# Shaping a helical minibinder against L-ectoine synthase

A tryptophan on one of the target's strands stands out at this site, where both helices of a 64-residue minibinder meet its broad ring. The target is L-ectoine synthase from Pseudomonadota, the enzyme that completes synthesis of the protective solute ectoine.

Target sequence: MIVKNLEDVAGTKGEAHGNKWHSMRLLHAEDGMGVTLTDSILEEGFKMTLWQKNHLEACYCLEGEGTVEELDTGTVHEIRAGTLYAMNAYDRHRIHAKTRMRIVCTFVPALTGTETHDEDGSLSNS

Starting binder sequence: SEQALEVLLYNLSTIIAFNKNQLEDLLRRGEDGTVDKEEAREFFANLMADVKDAYEYYLKLEAQ

Co-folded model of the target and the binder:
């Protein structure tokens, strides 16, 4: 049984920051659930082009508004509280936060935490 | 501290993981002559900003 409170992730390896985003990883690969689960904040004006070639990602918006663009087609989808968007074909996409957004994301298979070394799970070419 | 450094290293690993495939695609398109210069500049600027924020958070943890 795994039980975690979001506030307990702060200051641990589960917390990551970048420009206009921060992420709290609640399920890690070593937790044995086969999935990574994150609770993340995208600040107003956040924009990023993302492509996960090795993980299926699904994101559920809890708060805020934004868009996701499918880069292969140019189709733009509106995101609001209650919107799910899922890259079920390893889709290249561009996310834009119109307001501050809170999203919960899953990654299958789980993300490793150790891609910084040339070992199994290295960040070398797939 | 060792804890703050561990947080930084995992944060950097996360940033790398999110950007690895886009970088590989840009490199491939650069070799093919099909890369958009503005797309490449935006990627680099965003990567720099991510690393800067990760490092600033590490400094904040060290100051505690």
């Amino acid at each position: 049984m795994i039980v975690k409170n979001l506030e307990d992730v702060a200051g641990t390896k589960g917390e990551a920051h970048g420009n206009k985003w921060h992420s709290m990883r609640l399920l890690h690969a070593e937790d044995g659930m086969g999935v990574t689960l994150t609770d993340s904040i995208l600040e107003e004006g956040f924009k990023m082009t993302l492509w996960q070639k090795n993980h299926l990602e699904a994101c559920y918006c809890l708060e805020g508004e934004g868009t996701v663009e499918e880069l292969d087609t140019g189709t733009v989808h509106e995101i609001r509280a209650g919107t799910l968007y899922a890259m079920n074909a390893y889709d290249r996409h561009r996310i834009h936060a119109k307001t501050r957004m809170r999203i919960v994301c899953t990654f299958v298979p789980a993300l490793t935490g150790t891609e910084t070394h040339d070992e199994d799970g290295s960040l070398s070419n797939s | 501290s060792e804890q703050a450094l561990e947080v930084l290293l995992y944060n950097l690993s996360t940033i790398i993981a999110f950007n690895k495939n886009q970088l590989e695609d840009l490199l491939r398109r650069g070799e093919d002559g099909t890369v958009d210069k503005e797309e490449a500049r935006e990627f680099f600027a965003n990567l720099m900003a991510d690393v800067k924020d990760a490092y600033e958070y590490y400094l904040k943890l060290e100051a505690q």

All structures and binding outcomes here are computed, and none has been measured. Each mutant is made from, and compared with, the current lead, which at first is the starting binder.

## The target's strands and the helices facing them

What happens with N11H/D50H, which puts a histidine on each helix? The pair is predicted to weaken binding. In the current lead, Asn11 hydrogen-bonds to the backbone of target His17, while Asp50 bonds to target Trp21 and the backbone of target Asn19. The mutant cannot be placed reliably on the target. Bulky rings may fit these close polar contacts poorly, but neither replacement can be blamed alone.

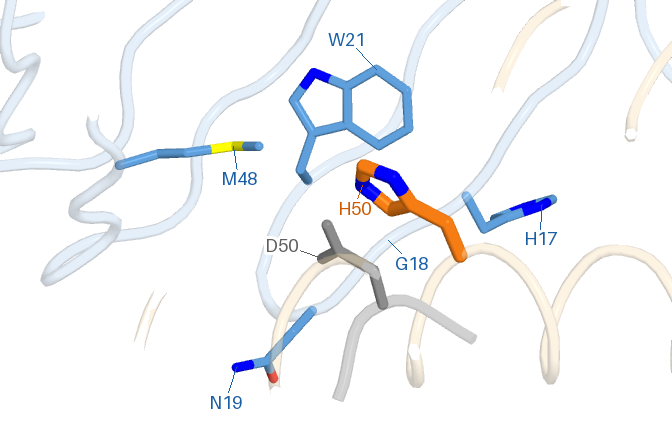
D50H is shown with the old side chain in gray, the new one in orange, and target residues including Asn19 and Trp21 in blue. The close-ups each come from a single predicted structure, whose polar contacts are dashed; the text follows the consensus of the predictions, so the two can differ.

Does shortening an acid on the second helix, E42D, matter? It is predicted to be tolerated, and the current lead stays. Binder Glu42 forms a salt bridge with target Arg94, whereas aspartate makes no lasting contact. That bridge therefore seems to contribute little.

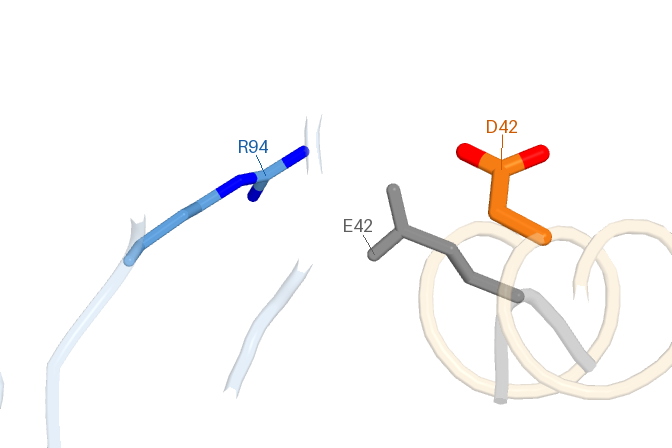
E42D is shown beside target Arg94.

How does I16P, within the first helix, fare? It is predicted to be severely damaging. Binder Ile16 has no persistent contact with the target, yet the mutant yields no dependable model of the complex. Proline lacks the backbone hydrogen needed for helical bonding, so it probably distorts the helix that presents much of the interface.

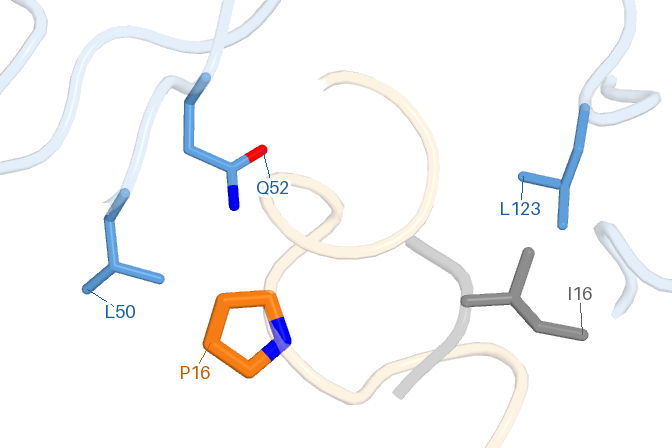
I16P is overlaid on the earlier design's pose, near target Leu50, Gln52 and Leu123.

## The first helix and the flanking loops

What about V7Q/E24Y, toward opposite ends of the first helix? This mutant is about as likely to bind, by the model, and is not kept. Like the valine, binder Gln7 touches target Thr12, and it adds contact with target Gly11 and a hydrogen bond to the Glu15 backbone. Binder Tyr24 gives up the glutamate's salt bridge with target Lys53. The effects may cancel, or both may be small.

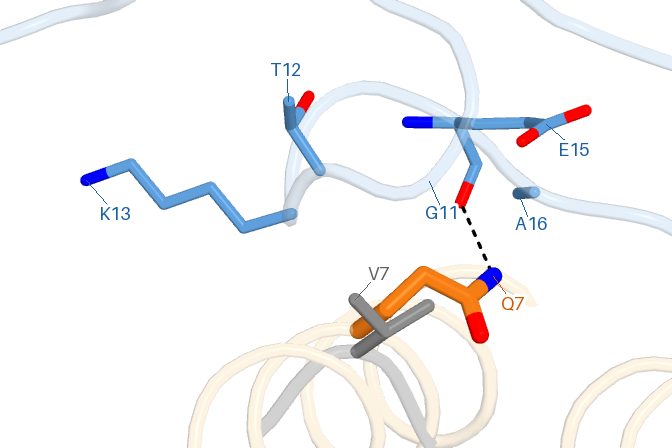
V7Q is shown with target Gly11, Thr12 and Glu15.

What does exchanging a ring for a small amide, Y10N, do? It is predicted to leave binding much the same, so the current lead stands. Binder Tyr10 rests against target Lys13 and Gly113, and asparagine retains only the lysine contact. Binder Asp53 also loses its hydrogen bond to the backbone of target Asn19, at no apparent cost.

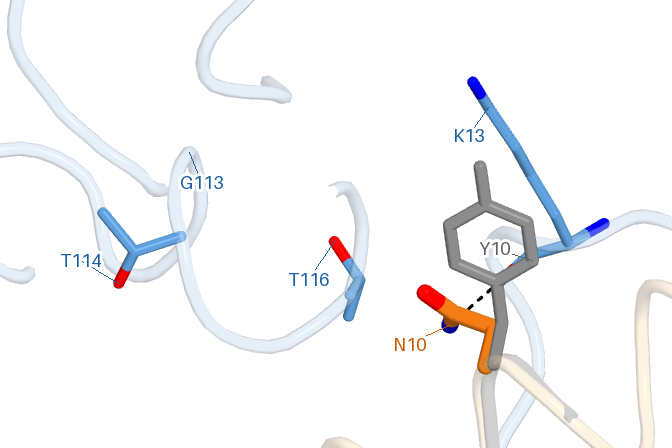
Y10N is shown near target Lys13 and Gly113.

How does the binder respond to A17F, midway along the first helix? The replacement is predicted to strengthen binding, and this mutant becomes the current lead. Binder Ala17 only grazes target Gln52, while phenylalanine lies against target Gln52, His55, Phe107, Leu111 and Glu115. The ring probably fills a partly hydrophobic hollow that a methyl group leaves open. Binder Gln22 also gains a hydrogen bond to target Arg92.

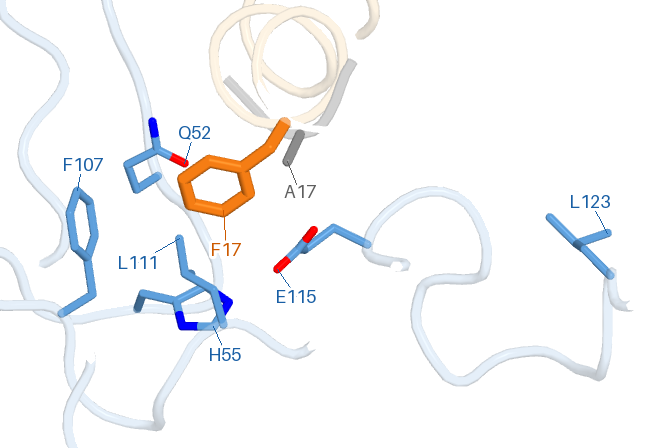
A17F is shown among target Gln52, His55, Phe107, Leu111 and Glu115.

## Around the target's tryptophans

What follows from D53A on the second helix? It is predicted to improve binding, and joins Phe17 in the current lead. Binder Ala53 keeps the aspartate's contact with target Gly18 but loses its hydrogen bond to the Asn19 backbone, and the bond from binder Gln22 to target Arg92 goes too. These losses do not explain the gain. Alanine may help by favoring the helix and sparing a charged group the cost of shedding water.

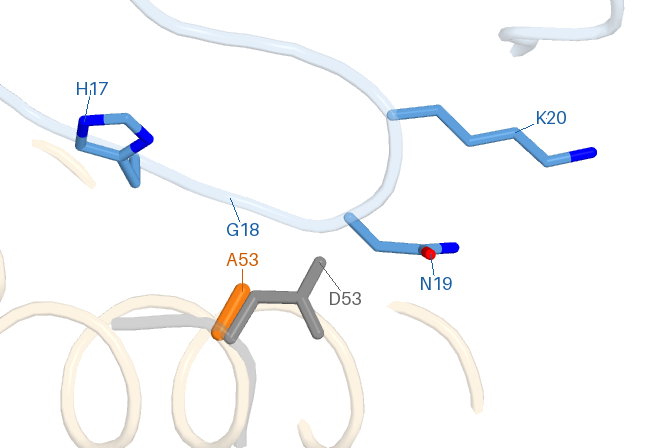
D53A is shown facing target Gly18 and Asn19.

What comes of N21I/A53T, a pair of branched side chains? The mutant is less likely to bind, by the model. Binder Ile21 still touches target Trp51 and Lys53 but cannot make the asparagine's hydrogen bond to the Trp51 backbone. Binder Thr53 adds contact with target His17. Elsewhere, binder Phe17 trades target Phe107 for Glu115, and binder Glu24 loses its salt bridge. The missing hydrogen bond is a plausible cause, as is threonine's poorer fit to a helix.

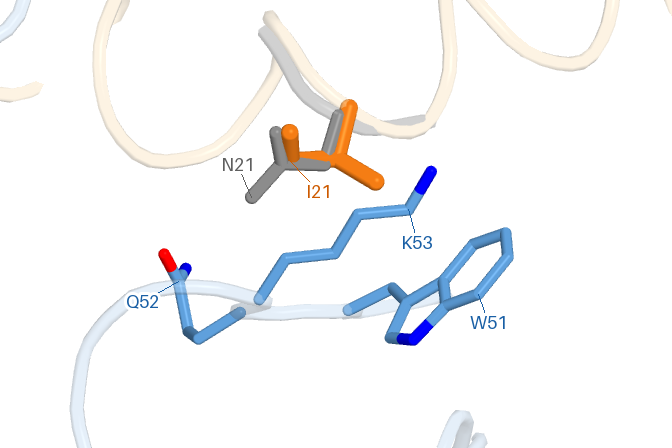
N21I is shown with target Trp51, Gln52 and Lys53.

How does Y10N/I15M, both on the first helix, compare? It is predicted to impair binding greatly. Binder Asn10 keeps contact with target Lys13, but where Ile15 sits against target Trp21, methionine only brushes that ring and target His17. A salt bridge from binder Glu39 to target Arg92 also disappears. Since Y10N made little difference earlier, suspicion falls on the longer, more flexible methionine.

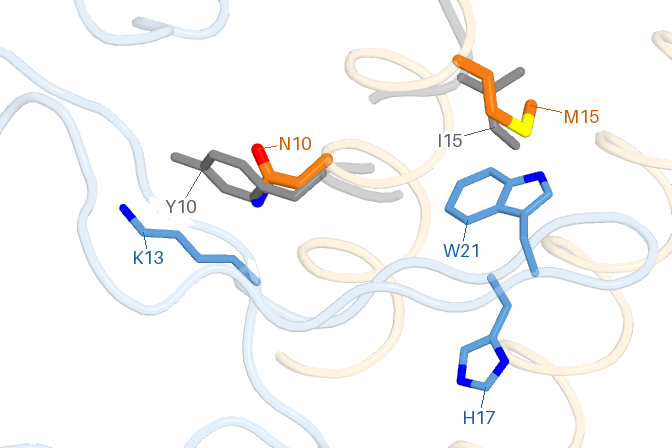
Y10N/I15M is shown with target Lys13, His17 and Trp21.

What is the effect of E24Y/D50T? The pair is predicted to be tolerated, though it is not carried forward. Binder Tyr24 again forfeits the bridge to target Lys53. Binder Thr50 preserves the contact with target Gly18 and the bond to the Asn19 backbone, but not the bond to target Trp21. Binder Ile15 also slips off that tryptophan. A new hydrogen bond from binder Asn46 to target Asn19 may compensate.

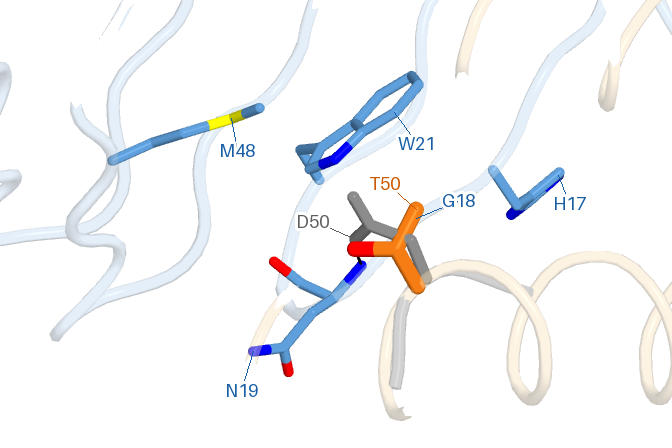
D50T is shown beside target Gly18, Asn19 and Trp21.

And Y10N alone, now that Phe17 and Ala53 are present? Predicted binding is essentially unchanged, and the current lead keeps its tyrosine. Either side chain leans on target Lys13. This points to I15M, alone or in combination, as the source of the large drop predicted for Y10N/I15M.

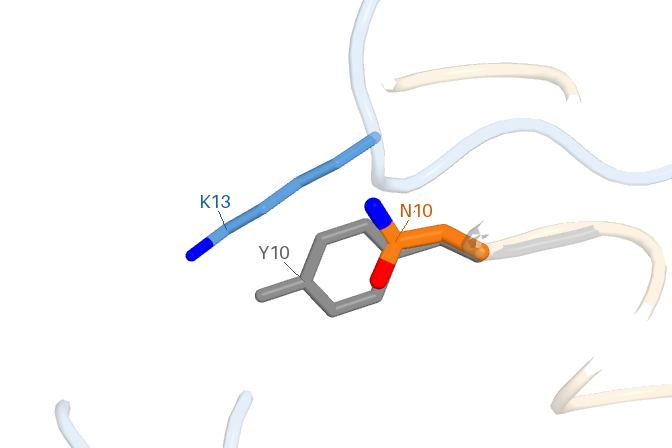
Y10N is shown next to target Lys13.

What if charges change on both helices, with N21D/D50K? This mutant is far less likely to bind, by the model. In the current lead, Asn21 bonds to the backbone of target Trp51, and Asp50 to target Asn19 and Trp21. No trustworthy arrangement emerges for the mutant. Lysine may be too long for a spot that accepts aspartate or threonine, and Asp21 cannot donate a hydrogen bond as asparagine can, but their shares are unknown.

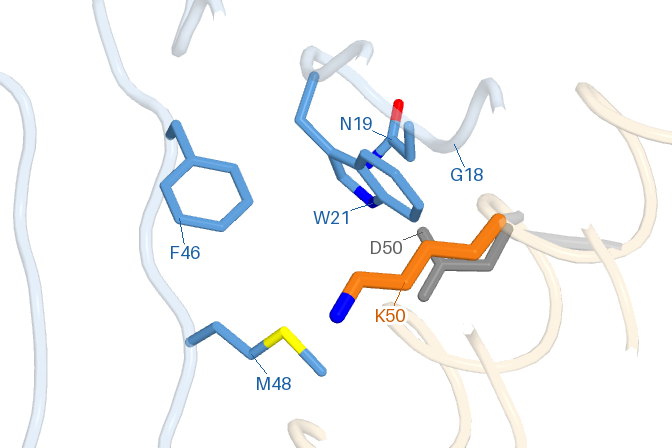
D50K is overlaid on the earlier design's pose, near target Asn19, Trp21 and Met48.

## The charged rim

Does reversing a charge with E42K make a difference? It is predicted to weaken binding. Binder Lys42 loses the glutamate's bridge to target Arg94 and finds no stable partner. Binder Gln22 and Glu39 also part from target Thr49 and Arg92, respectively. Because E42D loses the Arg94 bridge without penalty, the likelier problem is a positive charge near the target's arginine.

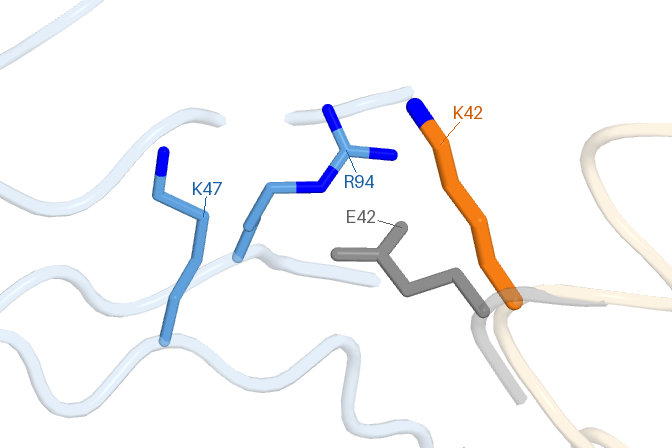
E42K is shown with target Lys47 and Arg94.

Where does T14E/K20L leave the binder? The pair is predicted to be damaging. Binder Glu14 keeps the threonine's contact with target Ala16 and gains a salt bridge to target Arg25, while binder Leu20, like the lysine, hardly reaches the target. Binder Tyr10 gains contacts too, but Phe17 comes away from target Phe107, and Phe18 from target Trp21. The new interactions may not repay this lost aromatic packing.

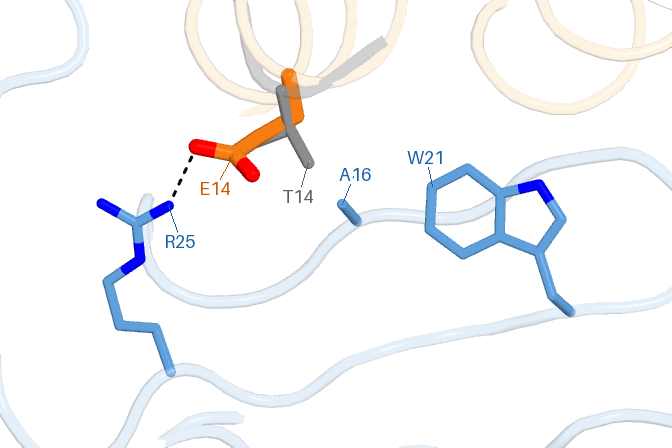
T14E is shown among target Ala16, Trp21 and Arg25.

What does F17W/Y57K, which alters an aromatic residue on each helix, do? It is predicted to weaken binding sharply. Binder Trp17 retains the phenylalanine's partners and adds target Glu115. Binder Lys57 still touches target His17, but swaps the tyrosine's packing and hydrogen bond with target Glu15 for a salt bridge. The contacts do not account for so large a drop, which could come from either replacement.

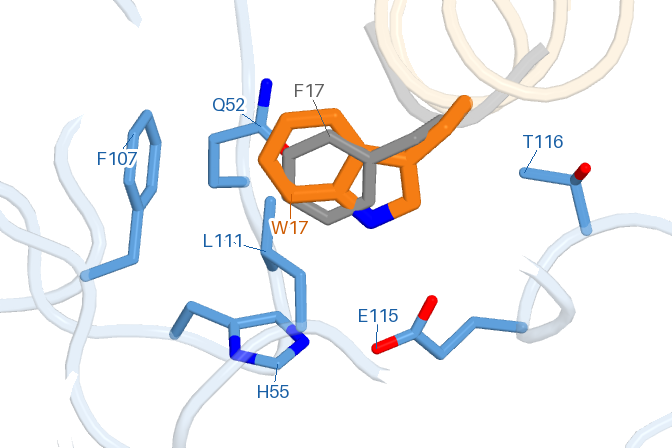
F17W is shown with target Gln52, His55, Phe107, Leu111 and Glu115.

## The target's Glu15 strand and the loop before it

How does Y57M, late in the second helix, perform? It is predicted to impair binding. Binder Met57 still lies against target Glu15 and His17, but lacks the hydroxyl that bonds to Glu15. Elsewhere, binder Ser13 gains a bond to the backbone of target Gly113, and binder Glu39 loses its bridge to target Arg92. Nonpolar contact alone seems a poor substitute for tyrosine.

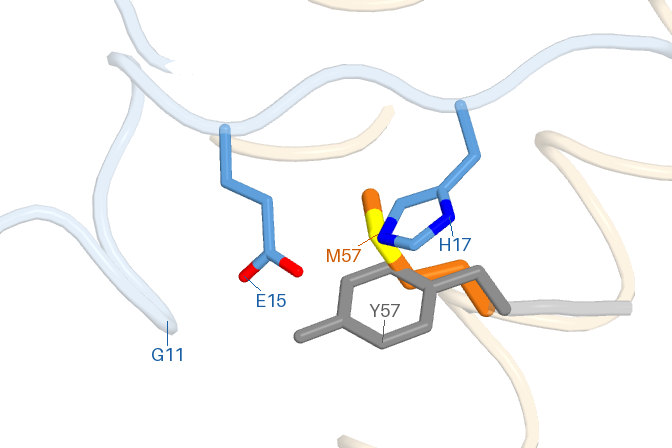
Y57M is shown near target Gly11, Glu15 and His17.

What about the smaller Y57V? This mutant is less likely to bind, by the model. Binder Val57 touches target His17 but loses Glu15 entirely, although binder Tyr10 gains contact with target Gly14, Glu15 and Ala16. Taken with methionine, this suggests that the position benefits from a ring with a hydrogen-bonding tip.

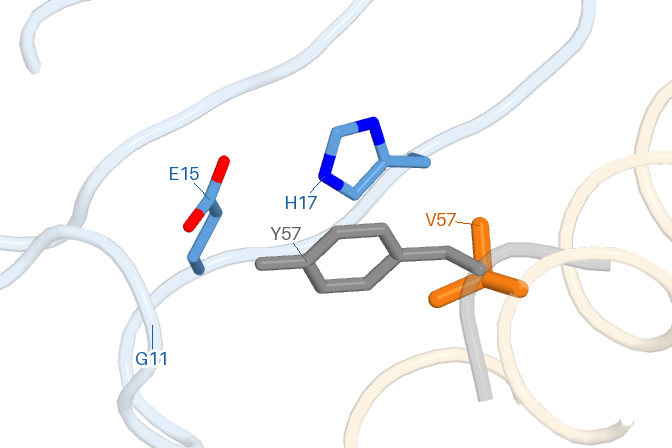
Y57V is shown with target Gly11, Glu15 and His17.

What happens when neighbors change together in Y10N/N11S? The pair is predicted to be advantageous, and this mutant becomes the current lead. Binder Ser11 keeps the asparagine's contact with target Ala16 and its bond to the His17 backbone. Binder Asn10 now hydrogen-bonds to the backbone of target Lys13 and Glu15. Binder Gln3 and Val7 reach target Gly11, while some packing with target Thr12, Ala16 and Thr49 is lost elsewhere. The smaller serine may let Asn10 approach the backbone, but N11S is never tested alone.

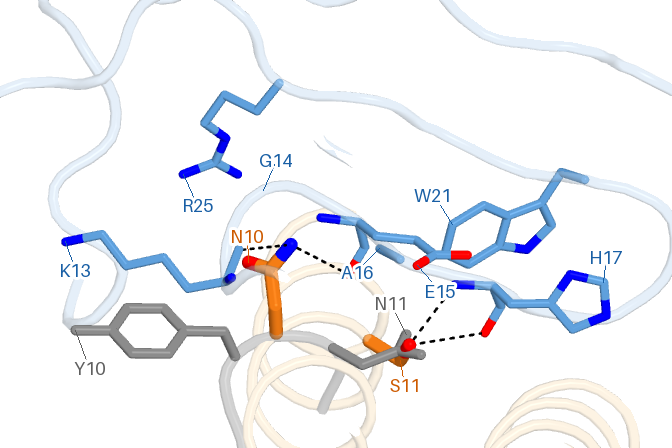
Y10N/N11S is shown along target Lys13, Glu15, Ala16 and His17.

## The whole interface

The best design overall carries Y10N/N11S/A17F/D53A. It is far more likely to bind than the starting binder, by the model, and its interface is predicted with confidence.

Final binder sequence: SEQALEVLLNSLSTIIFFNKNQLEDLLRRGEDGTVDKEEAREFFANLMADVKAAYEYYLKLEAQ

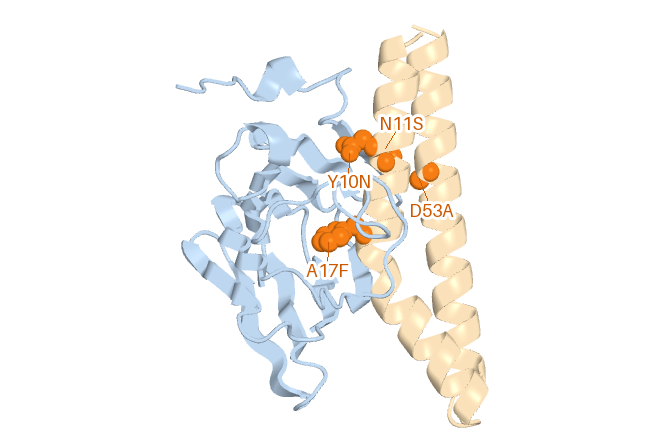
The whole final complex is shown with the target in pale blue, the binder in pale orange, and side chains that differ from the start as orange spheres.

What does this target want from a binder? The predictions favor a nonpolar center, with binder Phe17 beside target His55, Phe107 and Leu111, and binder Ile15 and Phe18 against target Trp21. Around it, they favor short polar side chains that bond to the target's backbone: binder Asn10 paired with Ser11, along with Asn21 and Asp50, where threonine also appears acceptable. On the second helix, they prefer a small Ala53 opposite target Gly18, and Tyr57 reaching target Glu15 and His17.

The salt bridges from binder positions 24 and 42 look dispensable. The predictions argue against proline at binder position 16, lysine at 42, methionine or valine at 57, and probably methionine at 15. Less certainly, since the evidence comes from paired replacements, they also discourage large side chains at 11 and 50 and giving up the hydrogen-bond donor at 21.